# Mutating a helical minibinder against a DsrE/DsrF-like protein

The starting design was a helical minibinder of 93 residues, which sat with its second and third helices against a DsrE/DsrF-like family protein from the Asgard group.

Target sequence: MRKQLFVLFNFNKGIFTHILLNVLDLAEKGYEAGVIFESEACKFVKEFEGKKFKKFEQVKEKKLIYAVCEVCAKSMNALDSARRQGLPINGELSGHPPLRSWIKLDYDVMLI

Starting binder: GAAILAEMARRLYGGFKTADEAVDFASDLAKQIYRQLAEVEPGSDDARELERLSDDVDDIMVTFLANQDLGSPPAQRAYRRLVRVFERFLALQ

Here is the predicted structure of the unmutated complex.
Amino acid sequence: MRKQLFVLFNFNKGIFTHILLNVLDLAEKGYEAGVIFESEACKFVKEFEGKKFKKFEQVKEKKLIYAVCEVCAKSMNALDSARRQGLPINGELSGHPPLRSWIKLDYDVMLI
Amino acid sequence: GAAILAEMARRLYGGFKTADEAVDFASDLAKQIYRQLAEVEPGSDDARELERLSDDVDDIMVTFLANQDLGSPPAQRAYRRLVRVFERFLALQ
């Protein structure tokens, strides 16, 4: 069964929303699917903290956020927010989450 | 209380200038729904209606986030739906 990793770079609310919808749909259908927050998109972590957006809350509850970029979240003032929400902060590749481990697990990687 | 709902009504019926304002209103309504859900008997008719309203608000937030132009047909439909959802919520007060 195919495995899907979305790596979200763009701070675009439409893209963010469509990724949440598809990650949840894929997971409900038994696929391995997740999202990594990178670059300016780390702002979404802070923006939706406490907003009661069910799609975002469900993605968090199901552990479908695979990483939040450490350096990028810090630059976007979202690092403390990611910590408060218990999200997996990763900076192993010069402060950024490496994609290598997912590629080794045969994930299809989409950078958006 | 009643003062919070009166203020929310002014925000809603006054219309939104941006999709972000609409999302903020929907978020505030979701918070009010969750507060009341915590106070009603689980499995009651009121609890089931509040849960339906919560799902409706979530779908509305999705629509405004995906349709940032408030003049677009999807955003216009989402606004009308939000009015109906708010009025259904008021009927439970």

Helix 2 of the binder ran beside the target's G50–F53 loop, with S27 against target K51, and K31 and Y34 against target K52. Binder D20 and D24 formed salt bridges with target K13 and K51, respectively. On helix 3, S54, D55 and D58 faced the target's K54 and K55, while M61, V62 and L65 gathered around its F53.

All structures and effects here were computed, not measured, with each outcome resting on a structure prediction model's score for the interface. Every mutation was made in the binder and compared with the reference, meaning the best design up to that point.

## 1. S27V

With S27V, the modelled interface deteriorated sharply. The helix 2 serine had rested against target K51 and hydrogen-bonded to its backbone. Valine has no hydroxyl for that bond and adds a branch close to the helix. Either could have mattered, but the variant could not be placed reliably on the target, so there were no new contacts to inspect.

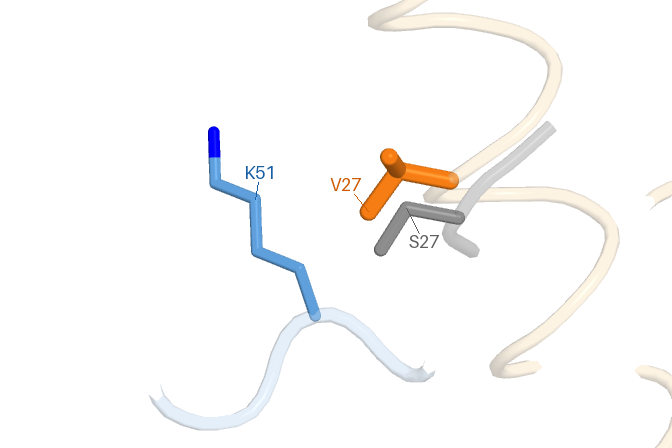
S27V beside target K51, with the old side chain in gray, the new one in orange and the target's residues in blue. The close-ups each come from a single predicted structure, whose polar contacts are dashed; a bond that most other predictions lack is treated as absent in the text.

## 2. D58R

D58R scored far below the reference. On helix 3, the aspartate had touched target F53 and K54, hydrogen-bonded to the K54 backbone and formed a salt bridge with K55. Arginine brought a positive charge toward those two lysines, making repulsion a likely cause, although the prediction gave no dependable binding arrangement to confirm it.

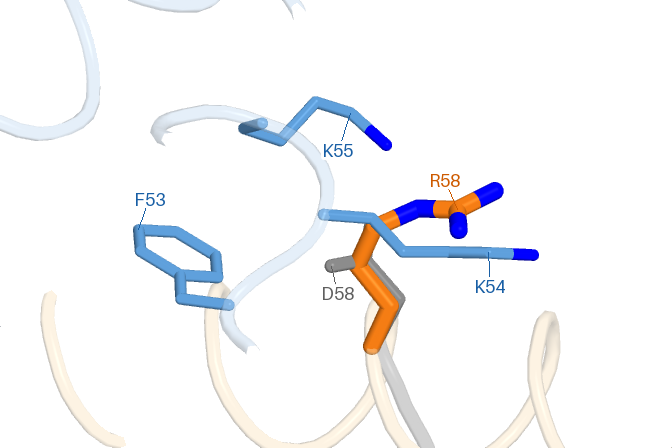
D58R, laid onto the earlier design's pose, with target F53, K54 and K55.

## 3. D58E

D58E left the score about where it was. Glutamate kept the negative charge, the salt bridge with target K55 and the packing against F53 and K54. One carbon longer than aspartate, it hydrogen-bonded to the backbone of K55 as well as K54, while binder V62 lost touch with target T17. The position appeared to accept either acid, and the starting design remained the reference.

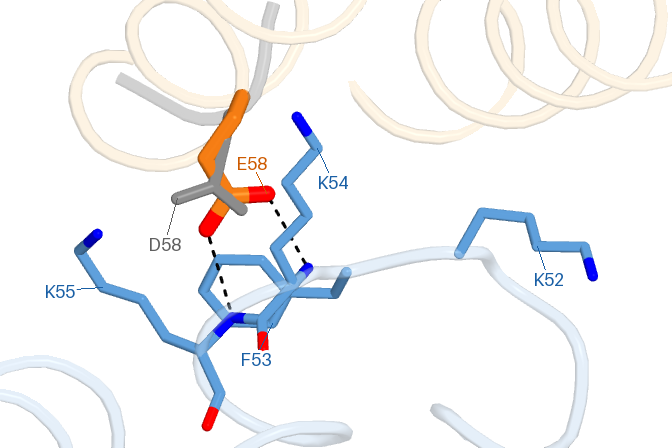
D58E alongside target residues K52 to K55.

## 4. A66L

The modelled interface improved greatly with A66L. Alanine, on helix 3, had only grazed target G14 and H18, whereas leucine settled against G14, T17 and H18. Glycine has no side chain and can leave a hollow on a helix surface, so the larger residue probably filled space that alanine had left empty. This variant became the reference.

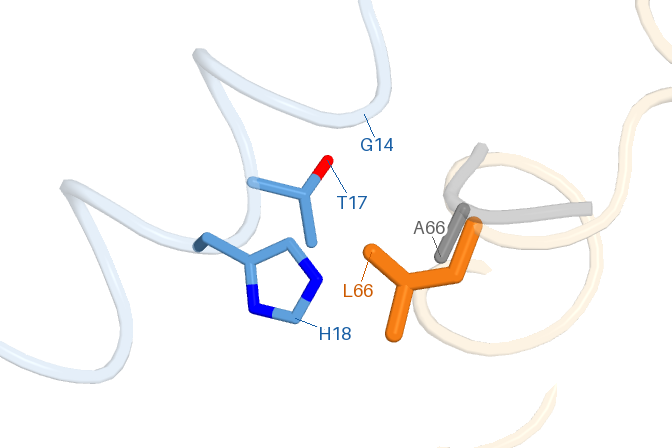
A66L facing G14, T17 and H18 of the target.

## 5. S27F

S27F was inferior by the score. The ring lay against target F48 and K51, but the serine's hydrogen bond to the loop backbone disappeared, as did the salt bridge from binder D24 to target K51. The new aromatic contact apparently did not make up for the polar interactions it displaced.

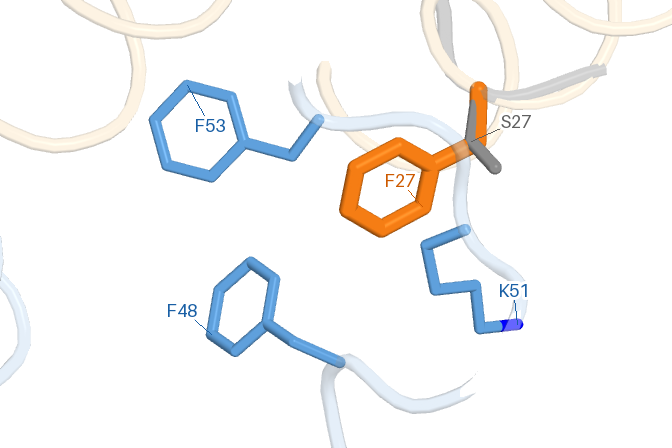
S27F near target F48, K51 and F53.

## 6. S54D

S54D was expected to enhance affinity. The helix 3 serine had hydrogen-bonded to the target's K54, and aspartate turned that contact into a salt bridge, a natural match for a lysine-rich surface.

Helix 2 also met the loop differently. Binder S27 moved its hydrogen bond from the backbone of target K51 to that of K52, A30 came against K52, and K31 bonded to the backbone of target G50. Binder D58, meanwhile, lost contact with target F53. The gain may therefore have come from both the charge pair and the adjusted fit. The reference now carried A66L and S54D.

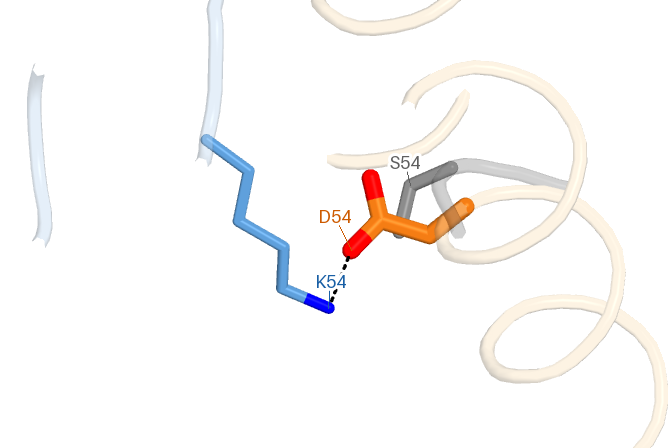
Binder mutation S54D opposite the target's K54.

## 7. Y34E

The score was essentially unchanged by Y34E. Tyrosine, on helix 2, had lain against target K52; glutamate maintained contact and added a salt bridge. Exposed charge pairs often gain little because both partners already interact well with water, which may explain why this one brought no advantage. Tyrosine was retained.

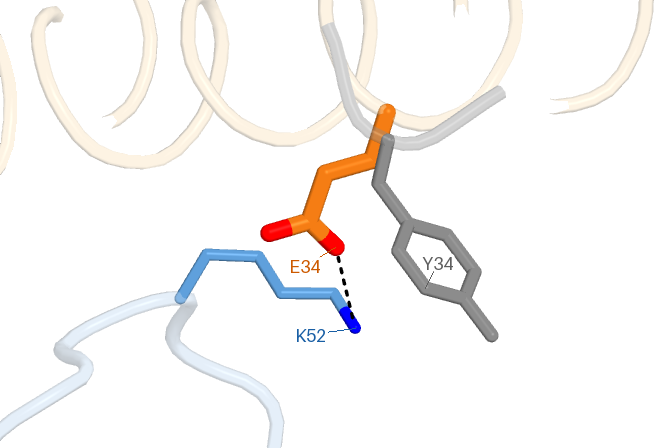
Y34E next to target K52.

## 8. M61K

M61K made the modelled interface deteriorate heavily. Methionine, on helix 3, had packed against target K52 and F53. Lysine still touched F53 and hydrogen-bonded to the backbone of target K51, and binder D58 regained its F53 contact. However, the loop contacts that S27, A30 and K31 had acquired with S54D were all lost. A positive charge was probably ill-suited to a spot beside a phenyl ring and several target lysines.

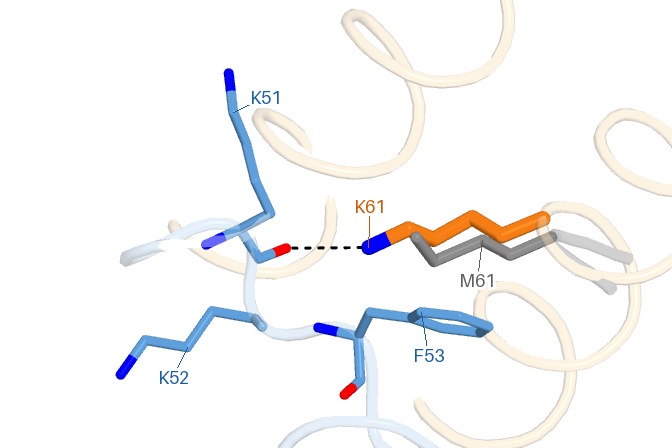
M61K with the target's K51, K52 and F53.

## 9. S27L

A large reduction in affinity was predicted for S27L. Leucine spread across target K51, K52 and F53, but could not replace the serine's hydrogen bond to the K52 backbone. Binder D24 also lost its salt bridge with K51, and K31 its bond to target G50. Binder D20 moved away from the like-charged target E47, but any relief was evidently too small. Extra bulk seemed to unsettle helix 2 along the loop.

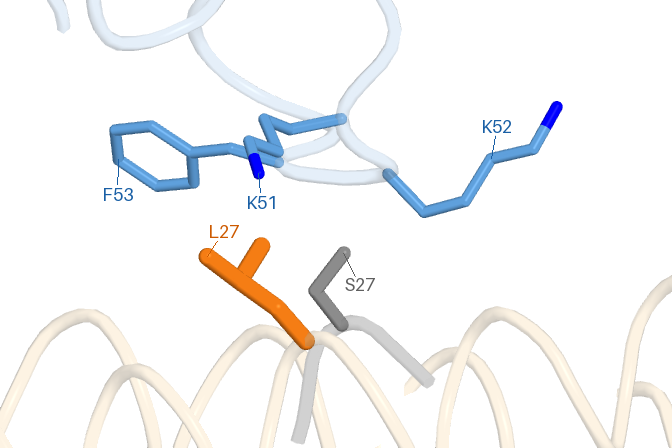
S27L against target loop residues K51, K52 and F53.

## 10. S27E

S27E was much inferior by the score. Glutamate touched target K51 and formed a salt bridge with it, yet the hydrogen bond to the K52 backbone was gone. Binder K31 lost its bond to target G50, and M61 its contact with target K52. Even a complementary charge did not substitute for serine, suggesting that small size and a bond to the backbone mattered more here.

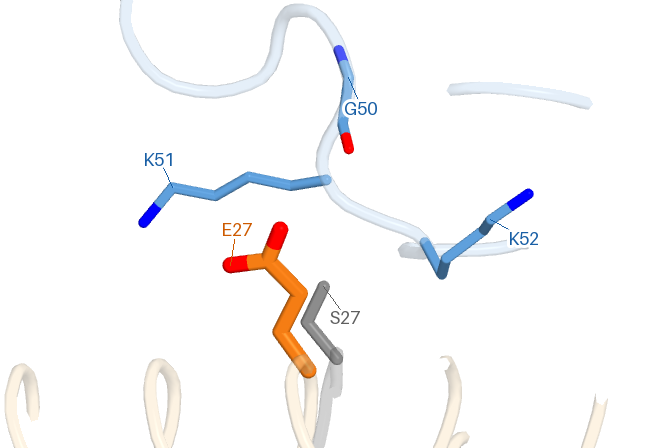
S27E beside target G50, K51 and K52.

## 11. K31V

K31V scored below the reference. The helix 2 lysine had both lain against target K52 and reached the backbone of G50 with a hydrogen bond. Valine kept only the K52 contact. Losing the bond was the simplest explanation, though valine's poorer fit to helical geometry could have contributed. A positive residue could thus be useful near this basic loop when its tip had a backbone partner.

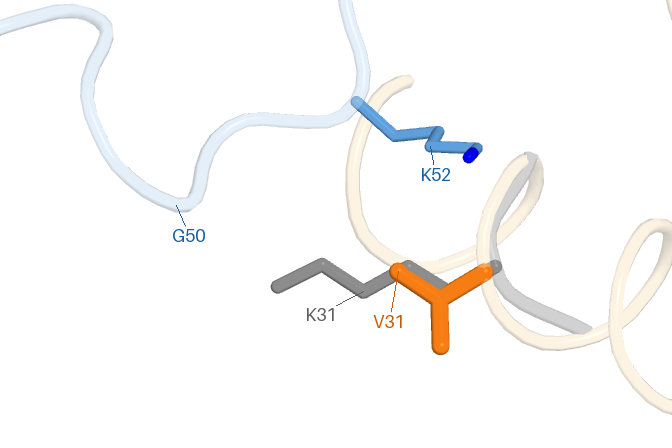
K31V with G50 and K52 of the target.

## 12. D58E

D58E, now tested alongside A66L and S54D, proved superior by the score. In this reference, aspartate touched target K54 and K55, bonded to both backbones and formed a salt bridge with K55. Glutamate kept the backbone bonds and the K54 contact and reached F53, while giving up the K55 packing and salt bridge. Binder M61 also lost contact with target K52, and V62 with target T17.

Restoring the F53 contact lost with S54D may have helped, but the contacts did not clearly explain the net gain. A mutation that had been neutral in the starting design was useful in this setting, and it joined the other two in the reference.

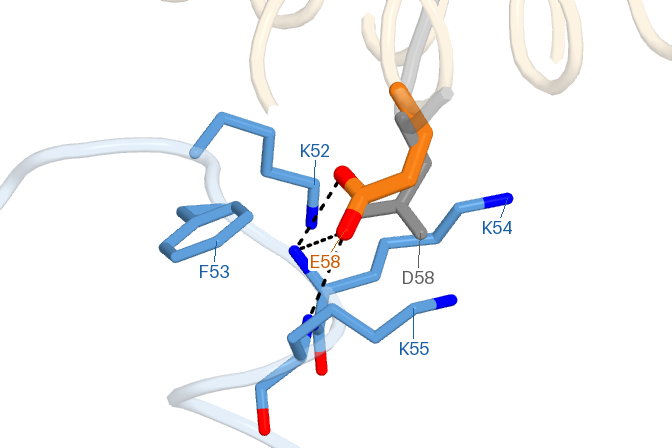
D58E with target K52, F53, K54 and K55.

## 13. S27L

Repeated in the updated reference, S27L again scored lower, though less drastically. Leucine touched target K51, K52 and F53 as before, at the cost of the serine's bond to the K52 backbone. The links from binder D24 to target K51 and from binder K31 to target G50 disappeared again, and D20 again drew away from target E47. The recurring pattern supported the idea that this position had little room for bulk.

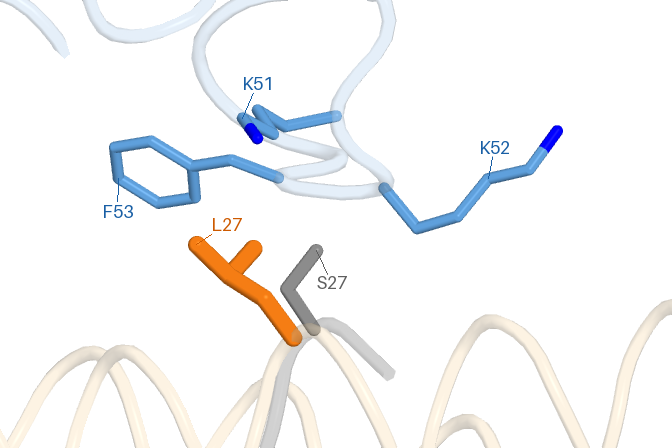
S27L and the target's K51 to F53 segment.

## 14. Y34E

A second test of Y34E neither improved nor worsened the modelled interface appreciably. Glutamate lay against target K52 just as tyrosine had, this time without a salt bridge. Similar results with and without that bridge suggested that it counted for little, and that the ring was not essential either. The reference kept Y34.

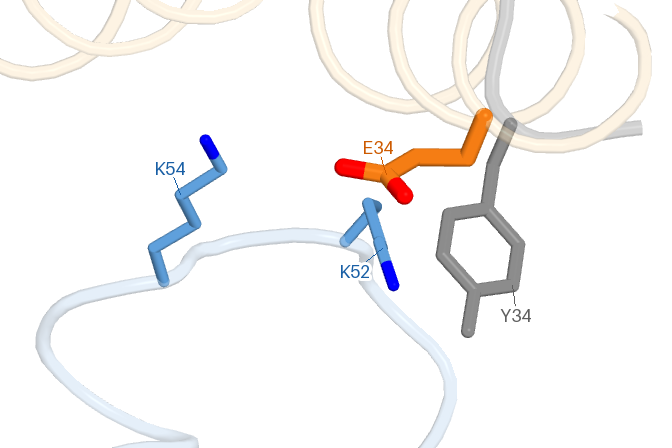
Y34E shown with target K52 and K54.

## 15. V62I

V62I scored level with the reference. Valine, on helix 3, touched only target F53, while isoleucine's additional carbon extended the contact to L21 and K55. There was evidently room for a slightly larger hydrophobic side chain, but the broader contact brought no clear benefit, and valine stayed.

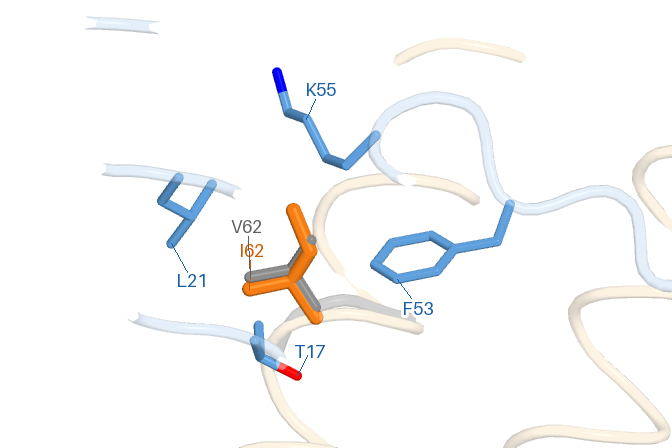
V62I among target T17, L21, F53 and K55.

## 16. L66T

L66T was expected to leave affinity about the same. Threonine held on to target T17 and H18 but lacked leucine's contact with G14. This refined the reading of A66L: neither the G14 contact nor a large hydrophobic group appeared necessary, at least in this reference. What leucine and threonine shared, and alanine had lacked, was proper packing against T17 and H18. Leucine was kept.

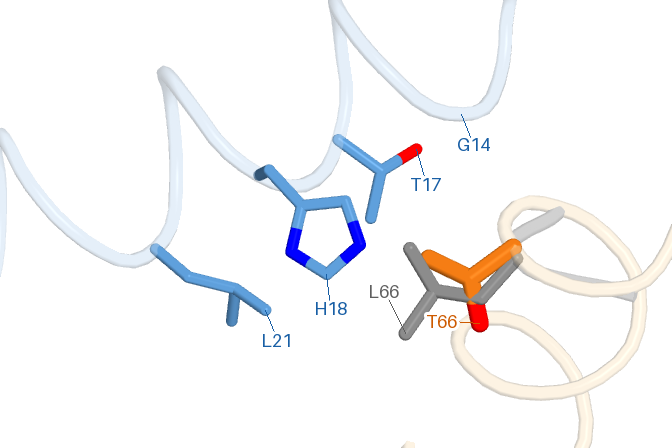
L66T opposite target G14, T17, H18 and L21.

## 17. M61Y

The modelled interface deteriorated markedly with M61Y. Tyrosine preserved methionine's contact with target F53 and added one with F48. However, binder S27 switched its hydrogen bond from the backbone of target K52 back to K51, and A30 came away from K52. As with M61K, the contacts between helix 2 and the loop were disturbed. Methionine may have suited the site by being both nonpolar and flexible, a combination neither replacement offered.

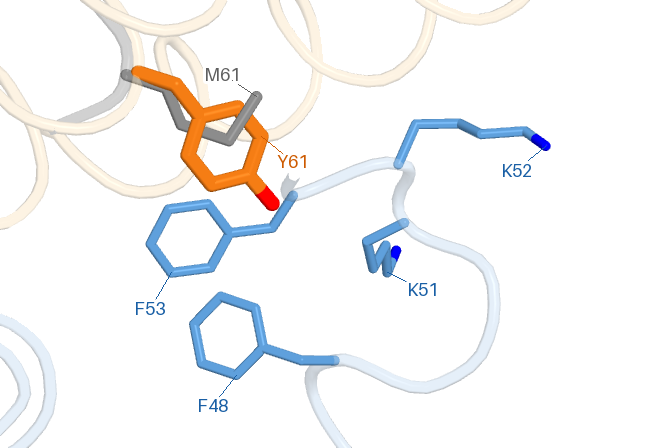
M61Y near target F48, K51, K52 and F53.

## 18. D54W

D54W fell far below the reference in score. Tryptophan leaned on the target's K54 but could not form the aspartate's salt bridge. Binder S27 again switched its bond from target K52 to K51, and A30 lost contact with K52. Binder V62 gained a contact with target K55, and D20 moved away from target E47, without offsetting the damage. Together with S54D, this pointed to a preference for a small, negatively charged side chain here.

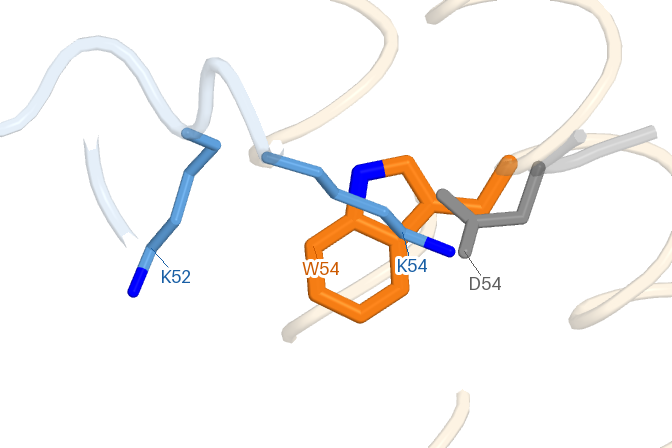
Binder mutation D54W with the target's K52 and K54.

## The resulting design

The best design overall was variant 12, which combined S54D, D58E and A66L, all on helix 3. It scored far above the starting design, and its interface was predicted with confidence.

Final binder: GAAILAEMARRLYGGFKTADEAVDFASDLAKQIYRQLAEVEPGSDDARELERLDDDVEDIMVTFLLNQDLGSPPAQRAYRRLVRVFERFLALQ

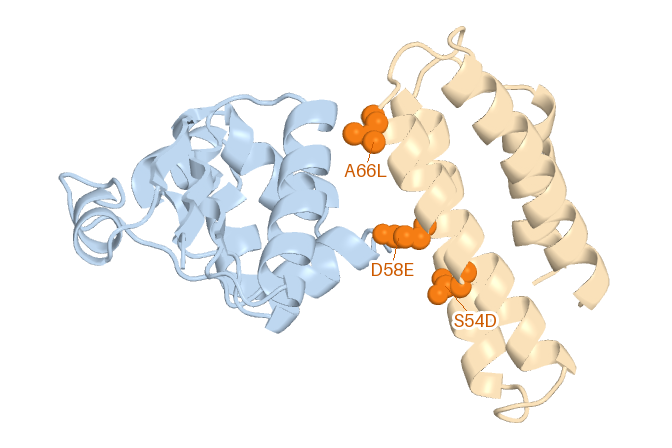
The whole final complex, with the target in pale blue, the binder in pale orange and the side chains that differ from the start as orange spheres.

## What this target wants from a binder

The predictions favored acids on helix 3 facing the target's K54 and K55: aspartate at binder position 54, to pair with the lysine, and glutamate at 58, to bond to the backbone and reach F53. Further along, they favored flexible, nonpolar methionine at 61 against target F53, and a side chain at 66 that reached T17 and H18, where leucine and threonine did equally well.

On helix 2, the preference was for hydrogen bonds to the target's loop backbone, from a small serine at 27 and a long lysine at 31. Position 34 accepted tyrosine or glutamate, just as 62 on helix 3 accepted valine or isoleucine. Binder D20, D24, D55 and L65 also made contacts throughout the starting and final interfaces, but were never mutated, so their importance remained untested.

The changes to avoid, by these predictions, were larger side chains at 27, valine at 31, a positive charge at 58 or 61, and bulky aromatics at 54 or 61. An added salt bridge or hydrophobic contact was not favored when it came at the expense of the fit along the target's G50–F53 loop.